# Reshaping an antibody against biotin carboxyl carrier protein

The surface this antibody covers is a patchwork of short strands and loops, with hydrophobic side chains lying among charged ones. It belongs to the biotin carboxyl carrier protein of acetyl-CoA carboxylase, from Pseudomonadota. All structures and binding effects described here are computed, not measured.

Target sequence: MLEVTAPFVGIFYRAPRPGAPPYIEVGSQVVEDTTIGIIEVMKLMNAVRAEARGTVVEILVADGAVVEYGQALVRISRGAQRG

Starting antibody Fv, heavy and light variable domains: VH: EVQLVQSGAEVKKPGASVKVSCKASGYDFLGFEMYWVRQAPGQGLEWIGEILTMSGITNFNEKFKSRATLTVDTSTSTAYLELSSLRSEDTAVYYCARSYSGSYWGQGTLVTVSS VL: DIQMTQSPSSLSASVGDRVTITCKASQNVINLVAWFQQKPGKAPKGLIRSASTLQSGVPSRFSGSGSGTDFTLTISSLQPEDFATYYCQQSYLGTSTFGQGTKVEIK

Co-folded model of the target and the binder:
């Protein structure tokens, strides 16, 4: 189990704007450079990437929440599992 | 397989504009951002900016902010860089790249600005 | 703007040598540094992301280290295909800057 952590302090968004579909959901398949959300820092919108290959199993931070450096955002189950 | 295929070389006069295309295939275009980088002859790499493909939100190197426009056409999975008010020092190879890690790069587009 | 200063600008080395290239950021960029290899006439190729994570398909003789402001790319035993120009890149806070490059040449 891997955690994607916030690289800096800011406001975490699950989607690129209000009303848009979120970048990922629980169950989403990701690769290392998949965008999982955005952190706004001083009005700059910064993509946050999965940094791992696997399946999203948990989203740990609410849309619009303030996050701190190193705070876990998403949990990813490594590897492809067949059921 | 992931591919980024750029439009062909351009020759422009000072003061003109150029629009370089970057067609993506082999992946979910909206799941990744696109970077633009250039390299003048004999020089290093210079970051121009990025576009978050799902939103159209852009971030720019301040040097280019007044002259560069980044857009996407999601129906064709194509990113565009437009650079206006061209000068001779804008002569460079222009690259698109997926992700800041630089995992996948286009083949480059030579833009030559000469009088 | 965050400056990335590479050292050295060029070096000459022999096959089998250990090569070390450094990059210094003008401010703390945590671990948001990548390293690229570029051969003449080709697009850059990603080697390292997040300071130390090897990209898929990159030989294990390449390694990266550092955090904060000081970063290092090491080639443990230089091979003929490693003669190229190397760039560091920071991607902190919505902007990006490349180092000026380090040319690795045959001695």

Residues are numbered sequentially along each chain. Each candidate is made from, and compared with, the best design so far, called the template. The first template is the starting antibody, which has no reliable modelled position on the target.

## Heavy S55Y + light R49H

Does binding rise after heavy S55Y + light R49H?

Prediction: No, it falls. A bulky ring enters CDR-H2, and a light framework arginine becomes a mostly neutral histidine. Neither version docks reliably, so contacts cannot explain the drop. The template stays.

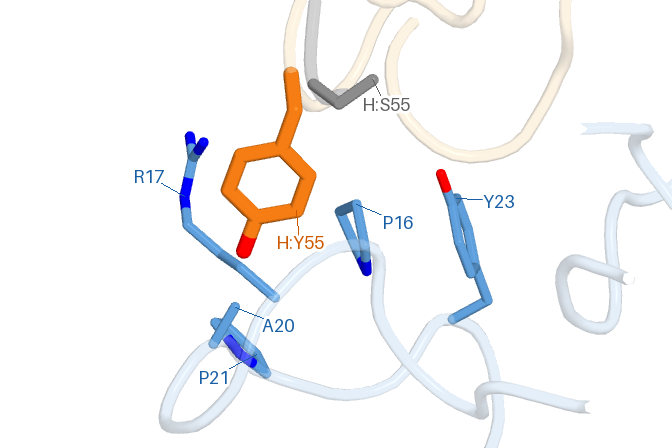
Heavy S55Y near target P16, R17 and Y23, with the old side chain gray, the new one orange and target residues blue. Here and below, any dashes link polar atoms that lie close in one sampled model; some don't hold up in repeat predictions, and the text doesn't count them.

## Heavy E33P + light G94P

How does heavy E33P + light G94P affect the bound state?

Prediction: It is destabilised. Prolines restrict the backbones of CDR-H1 and CDR-L3 and remove a hydrogen-bond donor from each. That may hurt, but there is still no dependable structure to check. Both are dropped.

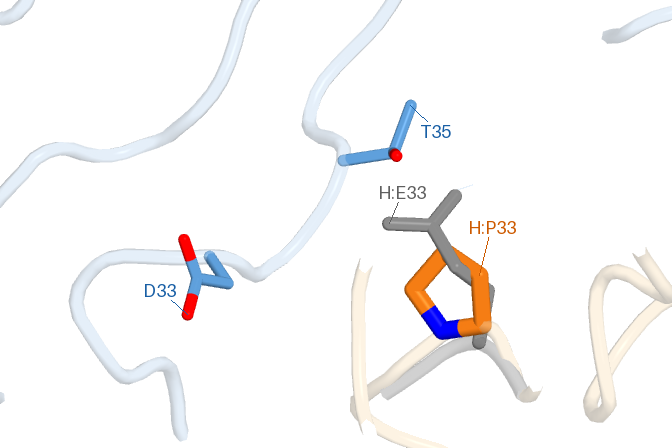
Heavy E33P near target D33 and T35, with the old binder laid onto the new pose.

## Heavy G31L + heavy Y100S

Does heavy G31L + heavy Y100S strengthen or weaken the complex?

Prediction: Strengthens it, and a well-defined pose appears. In CDR-H1, heavy L31 rests against target Y23 and T34, while its backbone hydrogen-bonds to target T35. In CDR-H3, heavy S100 hydrogen-bonds to target R49.

Leucine supplies a hydrophobic surface that glycine lacks, and serine may fit where tyrosine is too large. The credit cannot be divided, and both enter the template.

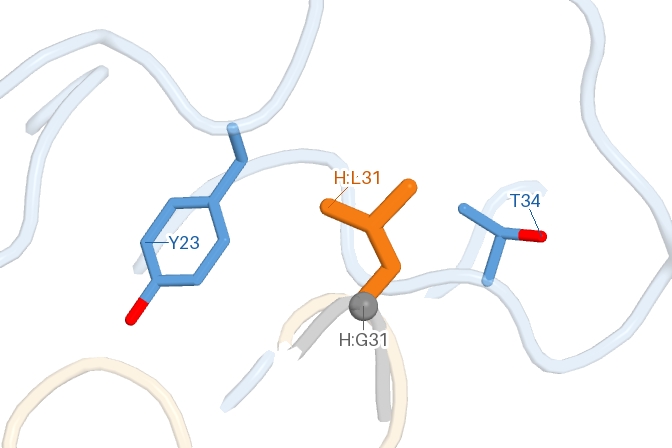
Heavy G31L beside target Y23 and T34.

## Heavy S101A + light R49D

Is binding higher after heavy S101A + light R49D?

Prediction: No, it falls sharply, and the pose becomes uncertain. Heavy S101 only grazes target D33, whereas light R49 lies against target E32 and forms a salt bridge with target E51. An aspartate facing those two acids could be repelled, though the alanine may also contribute. Neither is kept.

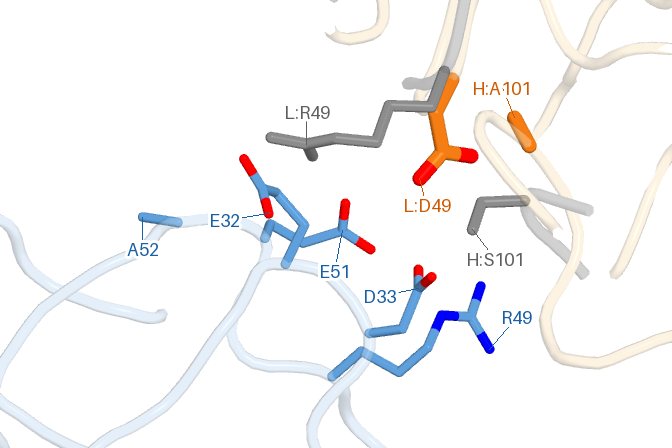
Light R49D and heavy S101A with target E32, D33, R49 and E51.

## Light L32F

What does light L32F do to the bound state?

Prediction: It is essentially unaltered. The CDR-L1 leucine contacts target F8, and phenylalanine reaches target P7 as well. Meanwhile, heavy L52 loses touch with target A47, and light I30 with target P7. The gain and losses may cancel. Leucine stays.

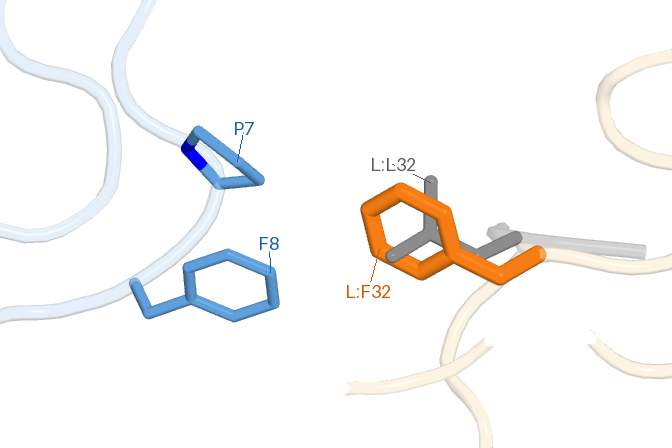
Light L32F beside target P7 and F8.

## Heavy L31I + light R49K

Is the complex stronger or weaker with heavy L31I + light R49K?

Prediction: Much weaker, with no trustworthy pose. Isoleucine branches next to the backbone, which could disturb the hydrogen bonds from heavy 31 to target T35. Lysine keeps the charge facing target E51 but offers different hydrogen-bond geometry. Either conservative-looking substitution could be responsible, and both are discarded.

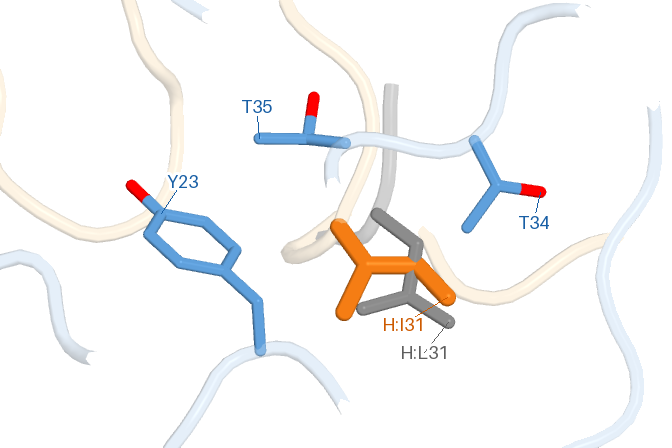
Heavy L31I with target Y23, T34 and T35.

## Heavy L31S + light G94Q

Does heavy L31S + light G94Q raise binding?

Prediction: No, it lowers it. Heavy S31 keeps the backbone bonds to target T35 but gives up the packing against Y23 and T34. Light Q94 retains glycine's backbone bond to target N46 and adds packing and hydrogen bonds around target L44 and M45. Those additions may be worth less than the lost leucine contacts. The template is unchanged.

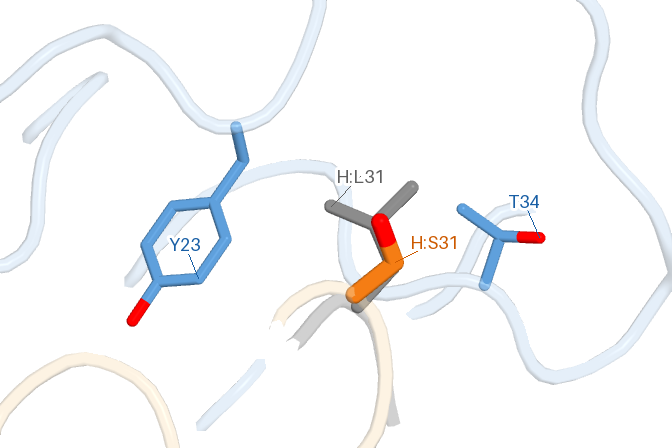
Heavy L31S near target Y23 and T34.

## Heavy S100E + light I30E

How does the bound state respond to heavy S100E + light I30E?

Prediction: It is strongly destabilised and no longer has a clear pose. Glutamate might seem a natural partner for target R49, but it is longer than the serine that bonds there. The other glutamate puts a charge where light I30 meets target P7 and Y69. Either could be costly, and neither is carried forward.

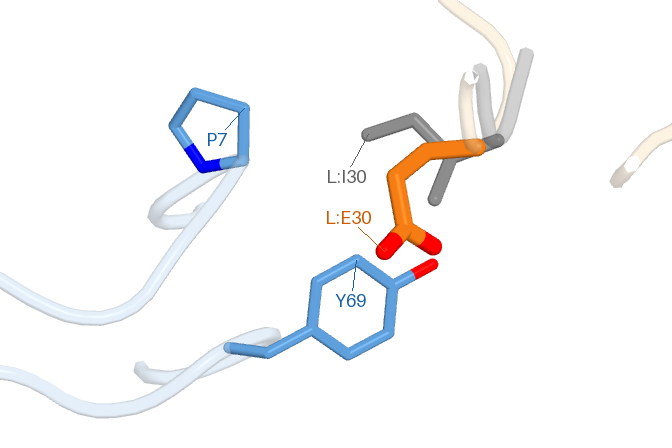
Light I30E beside target P7 and Y69.

## Light I30Q

Does light I30Q tighten or loosen the complex?

Prediction: Does neither. Glutamine keeps the contact with target Y69 and loses the one with P7. This CDR-L1 position apparently accepts a neutral polar side chain, but with no gain, the template keeps isoleucine.

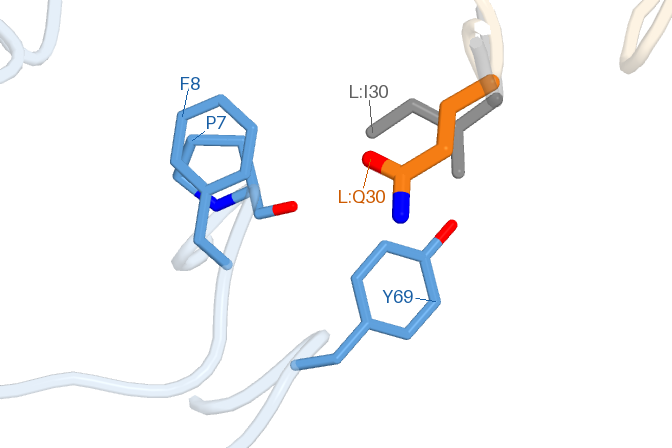
Light I30Q with target P7, F8 and Y69.

## Heavy S99R + light G94Y

Does binding improve with heavy S99R + light G94Y?

Prediction: No, it drops steeply, and the docking becomes unreliable. Heavy S99 sits against target D33 and hydrogen-bonds to it, so arginine may be too large despite its complementary charge. Tyrosine likewise adds bulk where the light G94 backbone bonds to target N46. The pair is rejected.

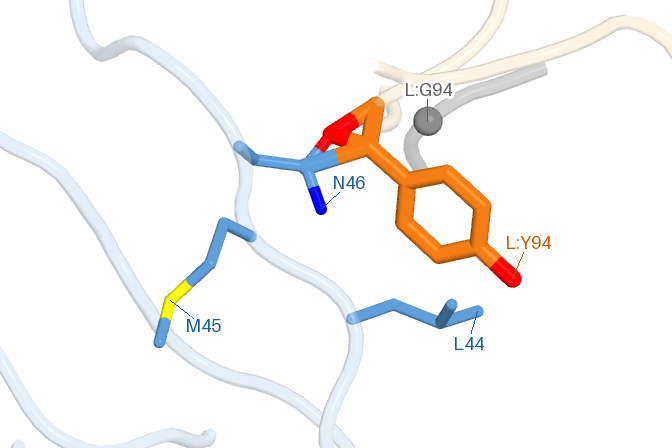
Light G94Y near target L44, M45 and N46.

## Heavy F32S + heavy S100Q

What is the impact of heavy F32S + heavy S100Q on the bound state?

Prediction: It is greatly destabilised, leaving no convincing pose. The heavy F32 ring spans target V31, D33 and T34, an area serine cannot cover. Glutamine lengthens the side chain that bonds to target R49. Both larger replacements for heavy S100 fare badly, although each comes with a second substitution. The template stands.

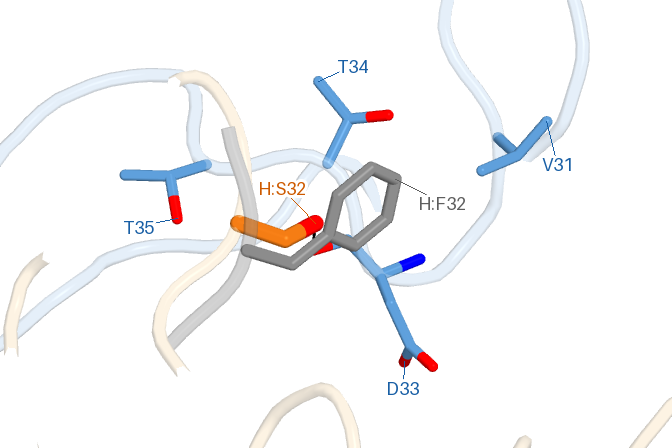
Heavy F32S with target V31, D33, T34 and T35.

## Heavy S55A

Does heavy S55A strengthen or weaken the complex?

Prediction: Strengthens it greatly. Serine and alanine both touch target P16, so the contacts alone do not explain the gain. Plausibly, a methyl group suits the nonpolar proline ring better than a hydroxyl, which must shed water and makes no hydrogen bond to the target in return. Heavy A55 joins the template.

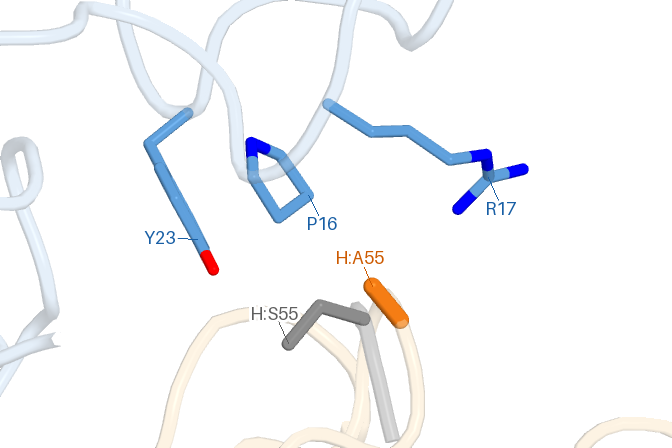
Heavy S55A near target P16, R17 and Y23.

## Light I30Q + light R49N

Does binding go up after light I30Q + light R49N?

Prediction: Yes, it rises. Light Q30 touches target Y69, as isoleucine does. Light N49 gives up arginine's packing against target E32 and E51, along with the salt bridge, and makes no lasting target contact.

Since light I30Q alone is neutral on the earlier template, asparagine is the likelier source of the gain. The contacts do not show why, but the salt bridge appears dispensable. Both substitutions are carried forward.

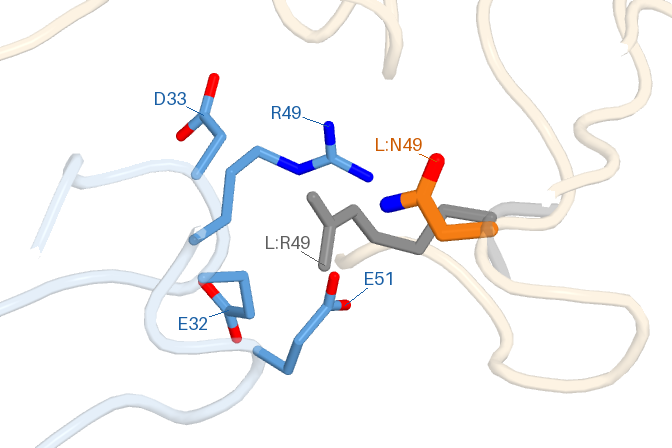
Light R49N with target E32, D33, R49 and E51.

## Heavy L52V + heavy S103T

How does heavy L52V + heavy S103T change the bound state?

Prediction: It is destabilised. In CDR-H2, heavy L52 nestles against target I38 and A47, while the shorter valine only brushes target P16, Y23 and I38. Heavy T103 preserves serine's hydrogen bond to target D33 and adds some packing. The lost hydrophobic reach is the more likely cause. Neither is kept.

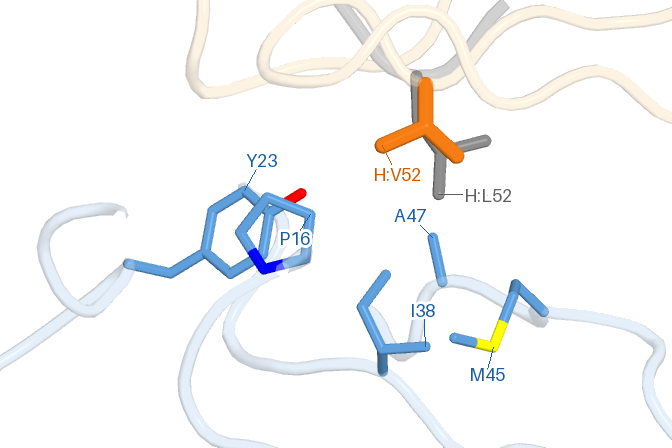
Heavy L52V among target P16, Y23, I38, M45 and A47.

## Heavy F32L + light L32F

Does the complex gain or lose strength with heavy F32L + light L32F?

Prediction: It loses a great deal, and its pose is no longer dependable. Light L32F, beside target F8, is tolerated alone on an earlier template, so suspicion falls on heavy F32L. Leucine is hydrophobic but may not replace a broad, flat ring across target V31, D33 and T34. Both are set aside.

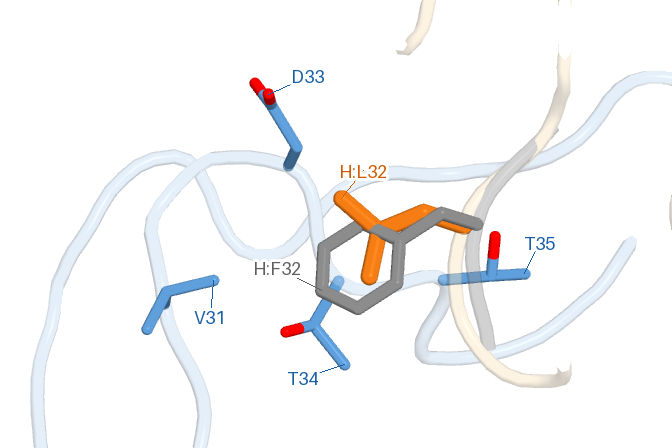
Heavy F32L beside target V31, D33, T34 and T35.

## Light L93M

Does light L93M increase binding?

Prediction: No, it stays flat. Leucine and methionine both lie against target F8 and V41, suggesting that this CDR-L3 position accepts either medium-sized hydrophobic side chain. The template retains leucine.

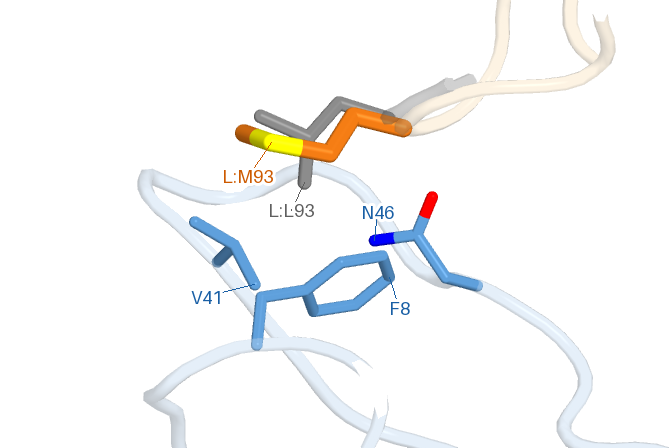
Light L93M with target F8, V41 and N46.

## Heavy L30V + light L32R

What happens to the bound state with heavy L30V + light L32R?

Prediction: It is about the same. Heavy 30 only skims target Y23 as either residue. Light R32 loses the contact with target F8 and brings a positive charge close to target R49. That looks unfavorable, and the contacts do not explain why it costs so little. The template stays.

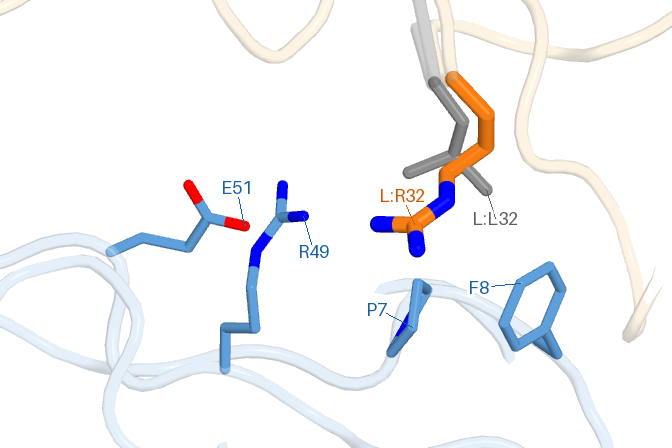
Light L32R near target P7, F8, R49 and E51.

## Heavy L31G + heavy A55S

Does heavy L31G + heavy A55S strengthen or weaken the complex?

Prediction: Weakens it greatly. Both positions revert to their starting residues. Heavy G31 keeps its backbone bonds to target T35 but loses the packing against Y23, and heavy S55 returns a hydroxyl to target P16. The large effect of heavy S55A alone suggests that serine accounts for much of the drop, with the missing leucine possibly adding to it. Neither reversion is kept.

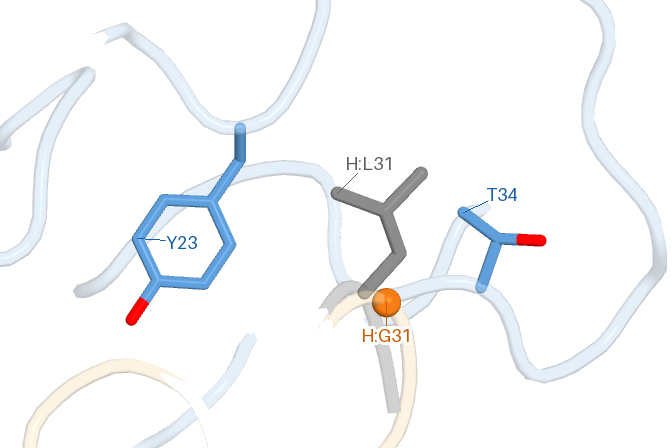
Heavy L31G beside target Y23 and T34.

## What this target wants from a binder

The best design carries heavy G31L + S55A + Y100S and light I30Q + R49N. It has a confidently modelled interface and is predicted to bind far better than the starting antibody.

Final sequences: VH: EVQLVQSGAEVKKPGASVKVSCKASGYDFLLFEMYWVRQAPGQGLEWIGEILTMAGITNFNEKFKSRATLTVDTSTSTAYLELSSLRSEDTAVYYCARSSSGSYWGQGTLVTVSS VL: DIQMTQSPSSLSASVGDRVTITCKASQNVQNLVAWFQQKPGKAPKGLINSASTLQSGVPSRFSGSGSGTDFTLTISSLQPEDFATYYCQQSYLGTSTFGQGTKVEIK

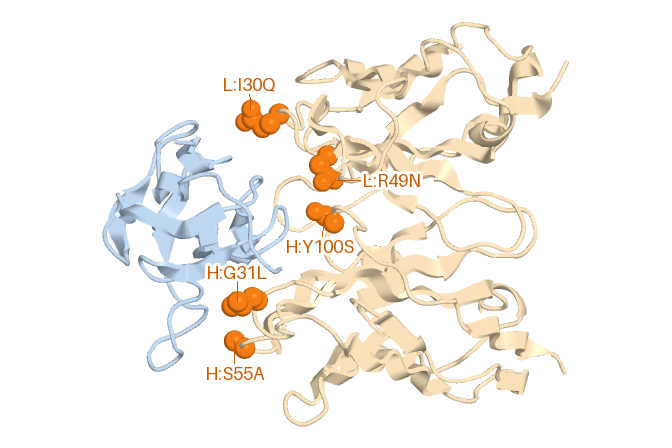
The whole final complex, with the target pale blue, the binder pale orange and side chains that differ from the start as orange spheres.

The predictions favor well-fitted nonpolar side chains in the first two heavy loops: leucine at heavy 31 against target Y23, phenylalanine at heavy 32 across target V31, D33 and T34, and leucine at heavy 52 on target I38 and A47. The clearest single preference is alanine over serine at heavy 55, facing target P16, which heavy M54 and I57 also cover.

CDR-H3 supplies the polar contacts. Heavy R98 forms a salt bridge with target D33, heavy S99 and S103 hydrogen-bond to the same residue, and heavy S100 bonds to target R49. Small hydroxyl-bearing side chains appear to suit these three serine positions.

The light chain looks more forgiving. Light L32, Y92 and L93 gather around target F8, with some room for variation at 32 and 93. Glycine remains the choice at light 94, and neutral asparagine seems preferable to arginine at light 49.

The predictions argue against shrinking the hydrophobic residues at heavy 31, 32 and 52, enlarging heavy 99 or 100, or placing an acid at light 49 opposite target E32 and E51. These cautions come from paired substitutions, so each is less certain than the preference at heavy 55.